Minibinder design against dephospho-CoA kinase from Morganellaceae

Target, dephospho-CoA kinase: MKPIFRLGLTGAQGSGKSTLAKTFSEQIGIRYFDANVRGILKRNGFDCRSEMTLKQYFNMQETVVHELYSSYPDESFITDRTPIDVMAFTLAYVPPTIVEGSEDGKSIEFSLLDILTESRLAVTQHFSHIILVHGGFKVDEEDMKRKDRASMHLGYRMKLESLIEGELGRFSNFSSTKGVEFRMIPRDMTGLQRRVNSLIGVYARYIDSFNYETSTAH

Starting binder, 89 residues: SFAEIRDRKYPSAAHLLADLIREMKKHYDNGIPFSEEDQEAILDIFGMAEDLLAKEGEEIGDPNDEWLLHLIDVLQYLIDFHYEYVENQ

Structure prediction before any mutation:
């Protein structure tokens, strides 16, 4: 029996996780799974360039939860769009001015809890490993000029990274996440091949632990 | 329905609570009040979730999933708040 290695890279925008995932896939031969979130949104009639009400945003996130989480492969893969990222973006969208008991507050309460709970289930259902890729502070000029994505401002990226770290801390401490290994690539590890080598090390240790267990089960 | 959830067998507390939340959301979104029968079933479901959490903790040597326990408390609070609001409309 071959071990199934299902790796999710999580991290704020601009962390380089897409390039890292693709390069690892090319070097190790494990499938790169493209989440195609933009395609999901497009075929469901969502336009991220349009203004959204809070309820519309949460309906969009529920669609992502439904379609993305059912699309993760049953075989070994690496991806750069995880349920942790969905949780973090969803939490970050809750405005600091929202009022308890207001129409906006009430309209999203169960949606928020549903998204968070489904995301936790999806981590345990579809992944063996989740690795946080810590972002650098610099963003190139082209990325800073793009209008079709979340803010590239340092403060917003730091907020998202903090939310991701918070969710990972909660996962690693709970029984519902049994069987999923959580790791991080430190901020000072900036070279692509060095980062890829770090992931290869995680993969190699996983394969070695499986081979040891199979050998000793006789 | 909540009675159907109560009667169903679940592989984990997280699966049970996900179904419960979805059913509560359906009621809220459609303006359907939680009947006395619904409230009774929901309380039974909370007990089932706590029992599943205890069993899961024994199996892995970790007695508490504090996030899921906190989620049950939050759901209790939201039901109490929304029951009062809906009942007074």
């Amino acid at each position: 029996m071959k071990p199934i290695f299902r790796l999710g890279l999580t991290g704020a925008q601009g962390s380089g996780k897409s390039t890292l995932a693709k390069t690892f896939s090319e070097q190790i031969g494990i499938r790169y799974f493209d989440a195609n979130v933009r395609g999901i949104l497009k075929r469901n009639g969502f336009d991220c360039r349009s203004e959204m009400t809070l309820k519309q945003y949460f309906n969009m996130q529920e669609t992502v939860v439904h379609e993305l989480y059912s699309s993760y492969p049953d075989e070994s893969f690496i991806t750069d769009r995880t349920p942790i990222d969905v949780m973090a973006f969803t939490l970050a969208y809750v405005p600091p001015t929202i009022v308890e008991g207001s129409e906006d507050g009430k309209s999203i309460e169960f949606s928020l809890l549903d998204i968070l709970t489904e995301s936790r289930l999806a981590v345990t259902q579809h992944f063996s490993h989740i690795i946080l890729v810590h972002g650098g502070f610099k963003v190139d000029e082209e990325d800073m000029k793009r209008k079709d994505r979340a803010s590239m401002h340092l403060g917003y990226r730091m907020k998202l990274e903090s939310l991701i770290e918070g969710e990972l801390g909660r996962f690693s401490n709970f029984s519902s996440t049994k069987g999923v290994e959580f790791r991080m690539i430190p901020r000072d590890m900036t070279g692509l091949q060095r980062r890829v080598n770090s992931l290869i090390g995680v993969y190699a240790r996983y394969i070695d632990s499986f081979n040891y267990e199979t050998s000793t089960a006789h | 329905s909540f009675a159907e959830i109560r009667d169903r067998k679940y592989p984990s507390a997280a699966h049970l609570l996900a179904d419960l939340i979805r059913e509560m959301k359906k009621h809220y979104d459609n303006g359907i009040p939680f009947s006395e029968e619904d409230q009774e079933a929901i309380l039974d479901i909370f007990g089932m979730a706590e029992d599943l959490l205890a069993k899961e903790g024994e199996e892995i040597g970790d007695p508490n999933d504090e996030w899921l326990l906190h989620l049950i408390d939050v759901l209790q609070y939201l039901i109490d708040f929304h029951y009062e609001y809906v009942e007074n409309q």

The site was mostly helical. It combined a nonpolar stretch of the target (F110, L113, L116 and L121) with charged residues such as E62, K106, D114, E118 and R120, next to a loop carrying F174, S175 and S176. The binder faced it mainly with helices 2 and 4. On helix 2, A14 and H15 lay against target L121, I21 against L113, D114 and T117, and M24 against F110, while R22 and K25 formed salt bridges. On helix 4, W67 rested on target L116 and R120.

All structures and effects on binding described here were computed, and none has been tested by experiment. Each round altered the working design, meaning the best one up to that point, and was compared with it. Replacements always refer to binder residues.

Round 1. After K25V, Y28I and H82F, the binder was predicted to bind far more loosely. On helix 2, K25 had formed a salt bridge with target E62 and lain against F110 and S111, while Y28 had hydrogen-bonded to the backbone of K106 and rested on K106 and F110. H82, on helix 4, had only grazed K106 and E109. The variant could not be placed reliably on the target. Valine and isoleucine cannot make those polar bonds, which may have mattered, but the loss could not be assigned to any one replacement. None was kept.

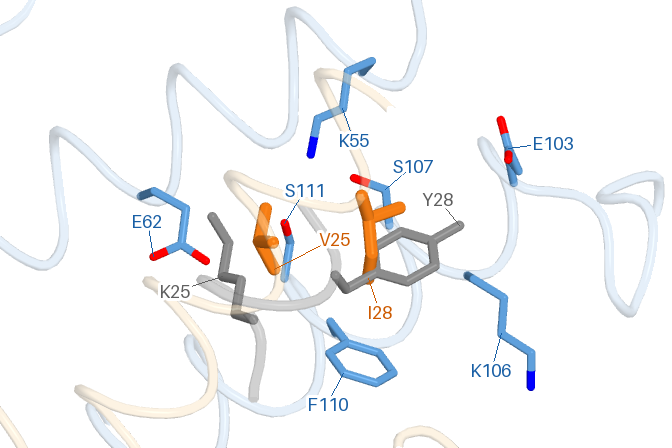
K25V and Y28I near target E62, K106, F110 and S111, with old side chains in gray, new ones in orange and target residues in blue. The close-ups each come from a single predicted structure, whose polar contacts are dashed; the text follows the consensus of the predictions, so the two can differ.

Round 2. L78I came out equivalent to the working design in predicted binding. L78, on helix 4, had packed against target E109 and F110, and isoleucine retained only the contact with F110. A nonpolar side chain of the same size seemed to serve about as well despite its different branching. The working design kept L78.

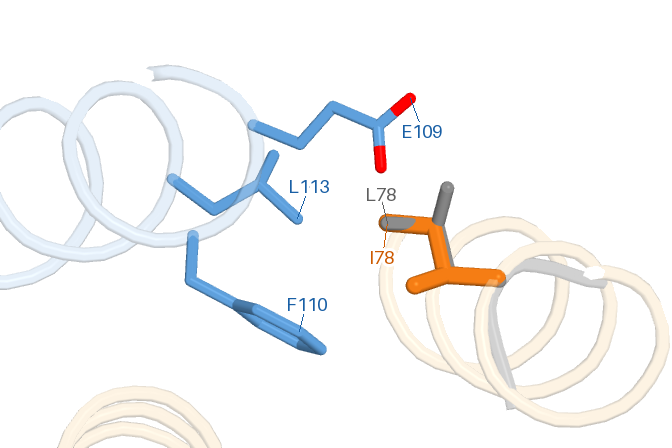
L78I with target E109, F110 and L113.

Round 3. K25R pushed predicted binding downward. Lysine had paired with target E62 while lying along F110 and S111, and with arginine the model found no dependable binding arrangement. Since arginine is also positive, charge alone was apparently not enough. Its broad, flat end may have fitted this spot less well than the slim lysine. K25 stayed.

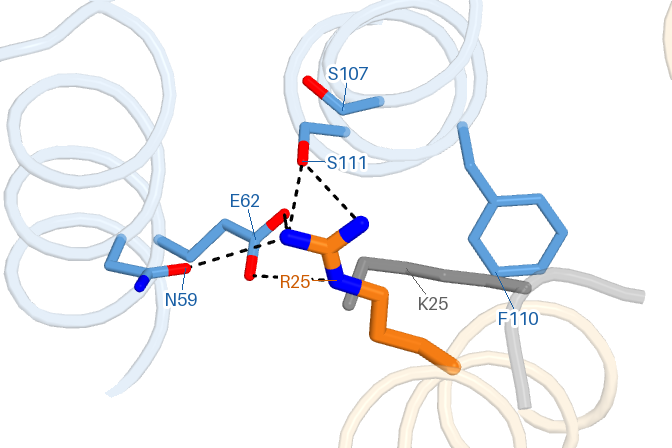
K25R with target N59, E62, F110 and S111.

Round 4. Carrying A14S, the binder was essentially unchanged in predicted binding. A14, on helix 2, had packed against target L121, whereas serine only brushed T117, L121 and S176. That small nonpolar contact therefore seemed to contribute little. The replacement was not adopted.

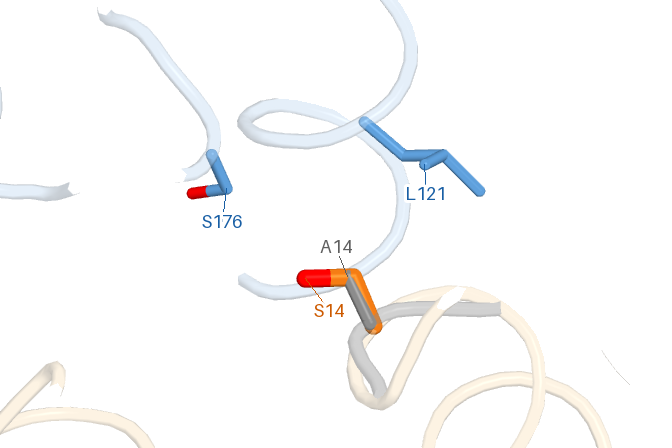
A14S with target L121 and S176.

Round 5. After L71V, the binder was expected to bind more loosely. L71 had reached from helix 4 to target L113, and the valine variant had no trustworthy placement. Valine is shorter and less suited to helices, so it may have fallen short of L113 or unsettled the helix. L71 was retained.

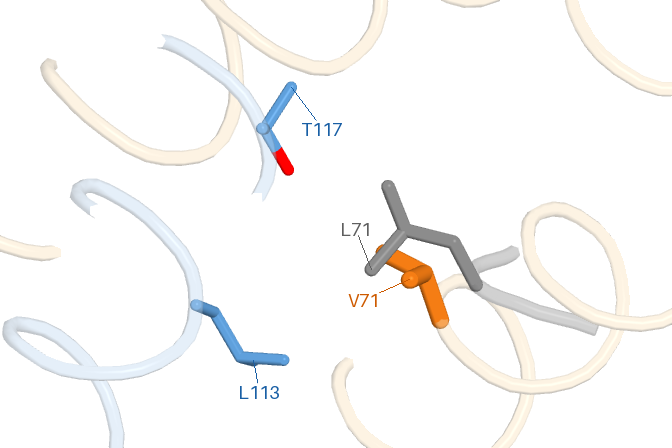
L71V with target L113 and T117.

Round 6. Against the working design, Y77N was predicted to be much weaker. Y77, on helix 4, had made only a glancing contact with target E100, yet with asparagine the complex could not be modeled with confidence. So light a contact did not explain so large a loss. The aromatic ring may have supported the binder's own packing or covered nearby nonpolar surface. Y77 stayed.

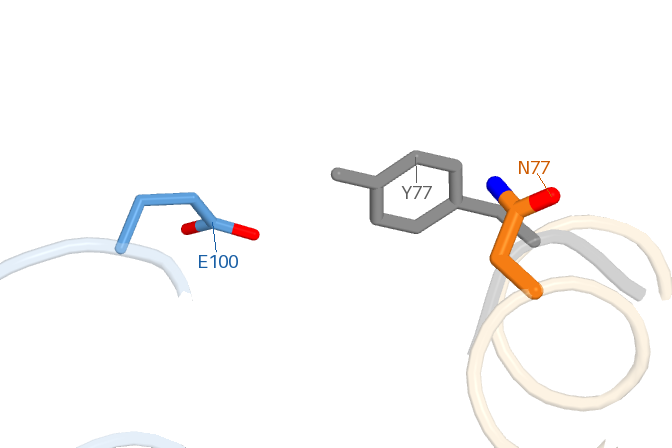
Y77N with target E100.

Round 7. L68N moved predicted binding down. L68, on helix 4, had just skimmed target S176, and asparagine just skimmed F174 in the same loop. Exchanging one marginal contact for another offered no clear reason for the decline. The replacement was dropped.

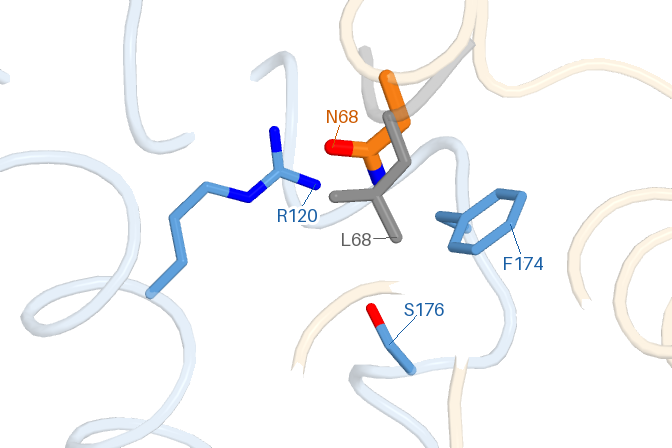
L68N with target R120, F174 and S176.

Round 8. Carrying E56D, the binder was severely impaired in predicted binding. E56, on helix 3, had been only faintly in touch with target S175, and the aspartate variant gave no credible complex. The contacts did not account for this. Aspartate keeps the charge but is shorter and a poorer helix former, so an effect on the binder's fold was possible. E56 was retained.

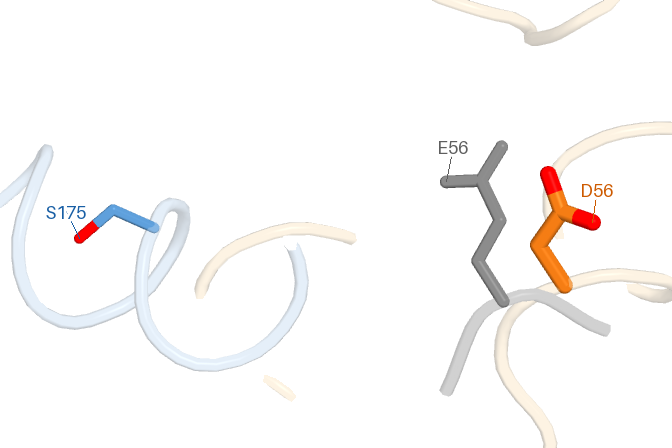
E56D with target S175.

Round 9. After K25P, the binder was modeled as binding more loosely, and its position on the target became uncertain. Proline could supply neither the salt bridge to target E62 nor the long chain that had lain against F110 and S111. It also lacks the backbone NH needed within a helix and may have distorted helix 2. The lysine remained.

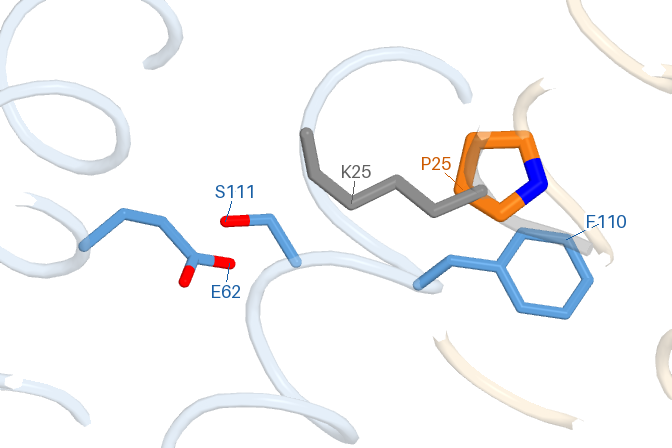
K25P with target E62, F110 and S111.

Round 10. E59N, E66D and Y77S together were far weaker than the working design in the prediction. The original residues had all made light contacts: E59 on helix 3 with target K178, and E66 and Y77 on helix 4 with F174 and E100. No reliable arrangement emerged for the variant. Losing the ring at position 77 echoed round 6, but the three effects could not be separated. All three were discarded.

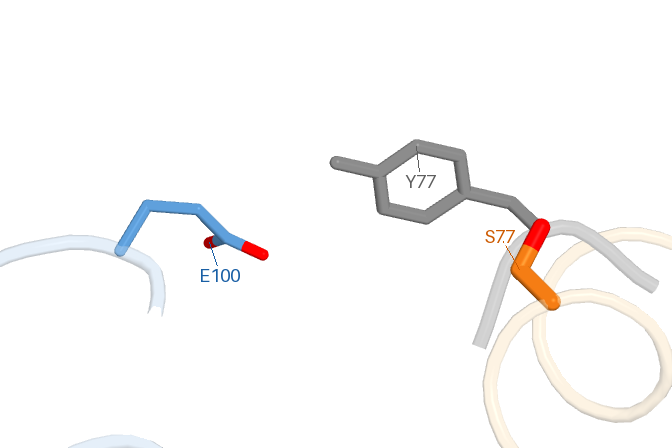
Y77S with target E100.

Round 11. A18L pushed predicted binding upward. A18, on helix 2, had hardly reached target T117, E118 and L121, whereas leucine packed against all of them and D114. Elsewhere, binder R22 gained packing against D114 and binder D65 formed a salt bridge with R120. Leucine probably filled space that alanine had left open, since even charged target residues offer carbon atoms to pack against. This variant became the working design.

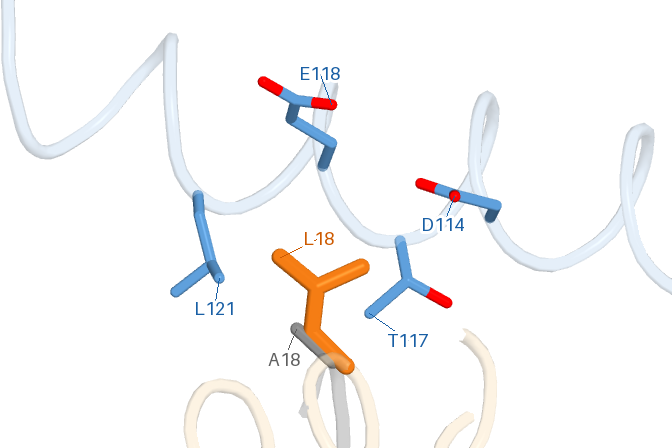
A18L with target D114, T117, E118 and L121.

Round 12. Carrying K25F, the binder was greatly impaired in predicted binding and could not be confidently positioned. Phenylalanine is nonpolar, like target F110, but it is rigid and cannot pair with E62. Together with the arginine and proline results, this suggested that the position needed both the charge and the narrow, flexible shape of lysine. The working design kept K25.

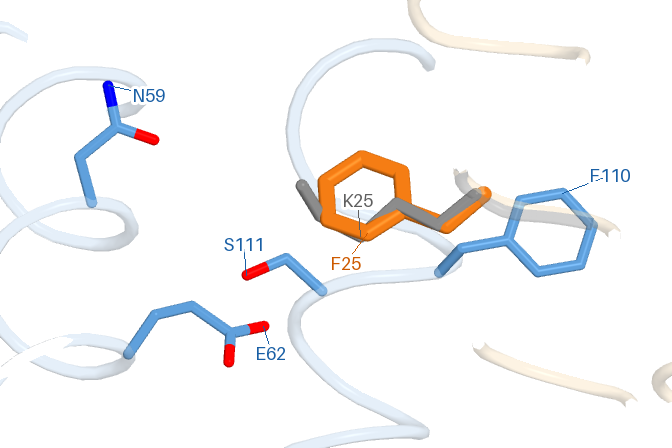
K25F with target N59, E62, F110 and S111.

Round 13. After Y28N, the binder was expected to bind much more loosely. In the working design, Y28 had spread across target K106, S107 and F110, and the asparagine variant had no convincing placement. Asparagine can form hydrogen bonds but lacks the reach and broad face of tyrosine, which were probably what this patch required. Y28 stayed.

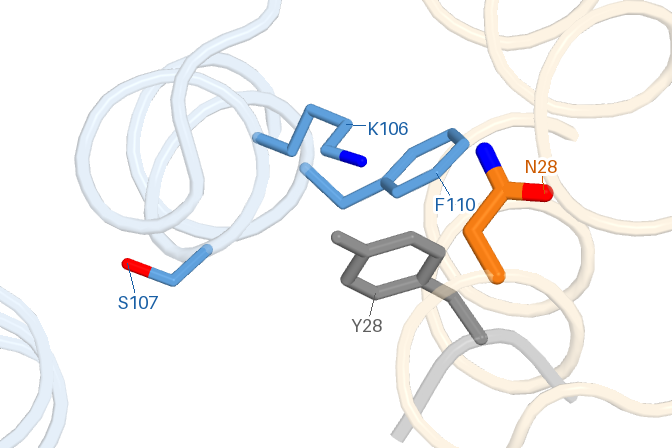
Y28N laid onto the earlier design's pose, with target K106, S107 and F110.

Round 14. Compared with the working design, R22Y was predicted to be weaker. R22, on helix 2, had packed against target D114 and formed salt bridges with D114 and E118, whereas tyrosine made no lasting contact. Binder H82 gained packing against F110, but L18 lost L121 and D65 lost its salt bridge to R120. The acidic pair evidently suited a positive side chain better than a neutral ring. R22 was retained.

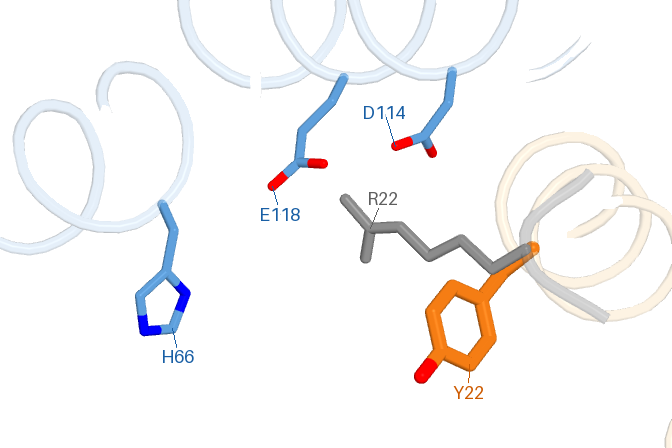
R22Y with target H66, D114 and E118.

Round 15. A14G, D19A and H70W together raised predicted binding. On helix 2, glycine only grazed target T117 and L121, where A14 had packed against L121. Position 19 on the same helix and position 70 on helix 4 had no persistent target contact before or after. Binder H82 gained packing against K106, while W67 lost its contact with R170. These shifts did not explain the gain, and no single replacement could be credited. All three entered the working design.

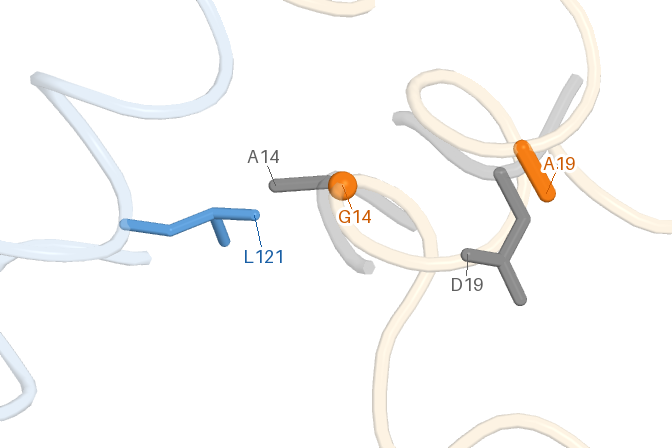
A14G and D19A with target L121.

Round 16. Carrying F81I, the binder was about unchanged in predicted binding. F81, on helix 4, had rested on target G101, and isoleucine merely brushed E100. The ring's contact thus appeared dispensable in this arrangement, at least with another nonpolar residue in its place. The working design kept F81.

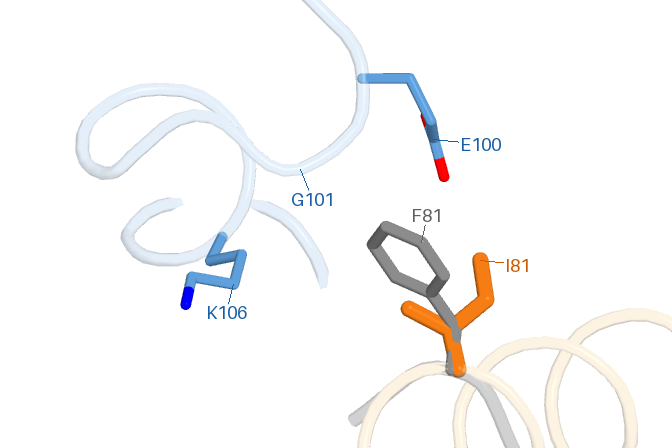
F81I with target E100, G101 and K106.

Round 17. After L68T, the binder was predicted to bind far more tightly. Neither leucine nor threonine at this helix 4 position held a steady contact with the target, but the binder shifted on the site. Binder I21 gained packing against F110, Y28 moved off F110 and gained E103, and D29 formed a hydrogen bond to S107. D65 lost its salt bridge with R120 and its packing against F174. The benefit was probably indirect, through how the binder sat. Polarity alone was an unlikely cause, since asparagine here had lowered predicted binding in an earlier design. L68T was kept.

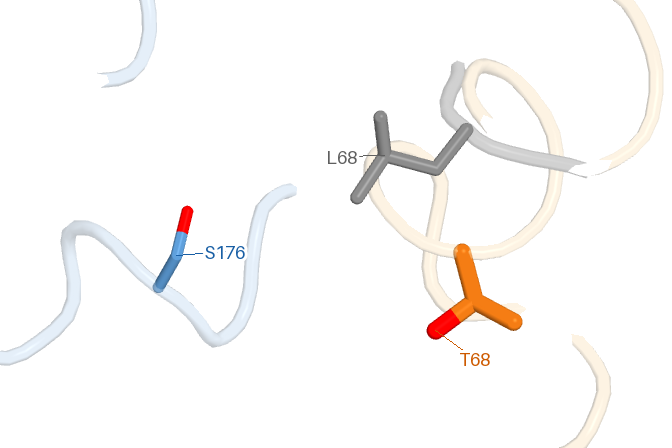
L68T with target S176.

The best design overall carried A14G, A18L, D19A, L68T and H70W. It was predicted to bind far better than the starting binder, and its interface was modeled with confidence.

Final binder: SFAEIRDRKYPSAGHLLLALIREMKKHYDNGIPFSEEDQEAILDIFGMAEDLLAKEGEEIGDPNDEWTLWLIDVLQYLIDFHYEYVENQ

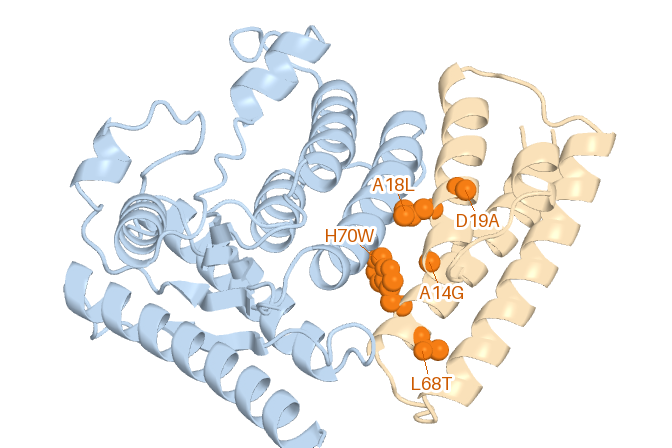
The whole final complex, with the target in pale blue, the binder in pale orange and side chains that differ from the start as orange spheres.

For this target, the predictions favored a helix 2 that combined nonpolar packing with well-placed positive charges. Leucine at 18 filled the space by target D114, T117 and E118, while I21 and M24 covered F110. Arginine at 22 paired with D114 and E118, lysine at 25 paired with E62 and hydrogen-bonded to N59, and tyrosine at 28 lay across E103, K106 and S107. D29 added a salt bridge to K55, though it was never varied.

On helix 4, the final model favored large aromatic side chains. W67 lay against target R120, L121 and F174, W70 against L113, L116 and R120, and F81 against F110. Y77 packed on F110 and L113 and hydrogen-bonded to K106 and E109. Just before them, binder D65 and E66 held the target's N173 to S175 stretch. Threonine was preferred at 68, apparently for indirect reasons, and positions 14, 78 and 81 tolerated modest changes.

The predictions argued against replacing K25, even with arginine, against removing the charge at 22, and against trading the tyrosines at 28 and 77 for small polar residues. They also disfavored shortening L71 or E56 and placing asparagine at 68. A light contact with the target was a poor guide to whether a residue could be changed safely.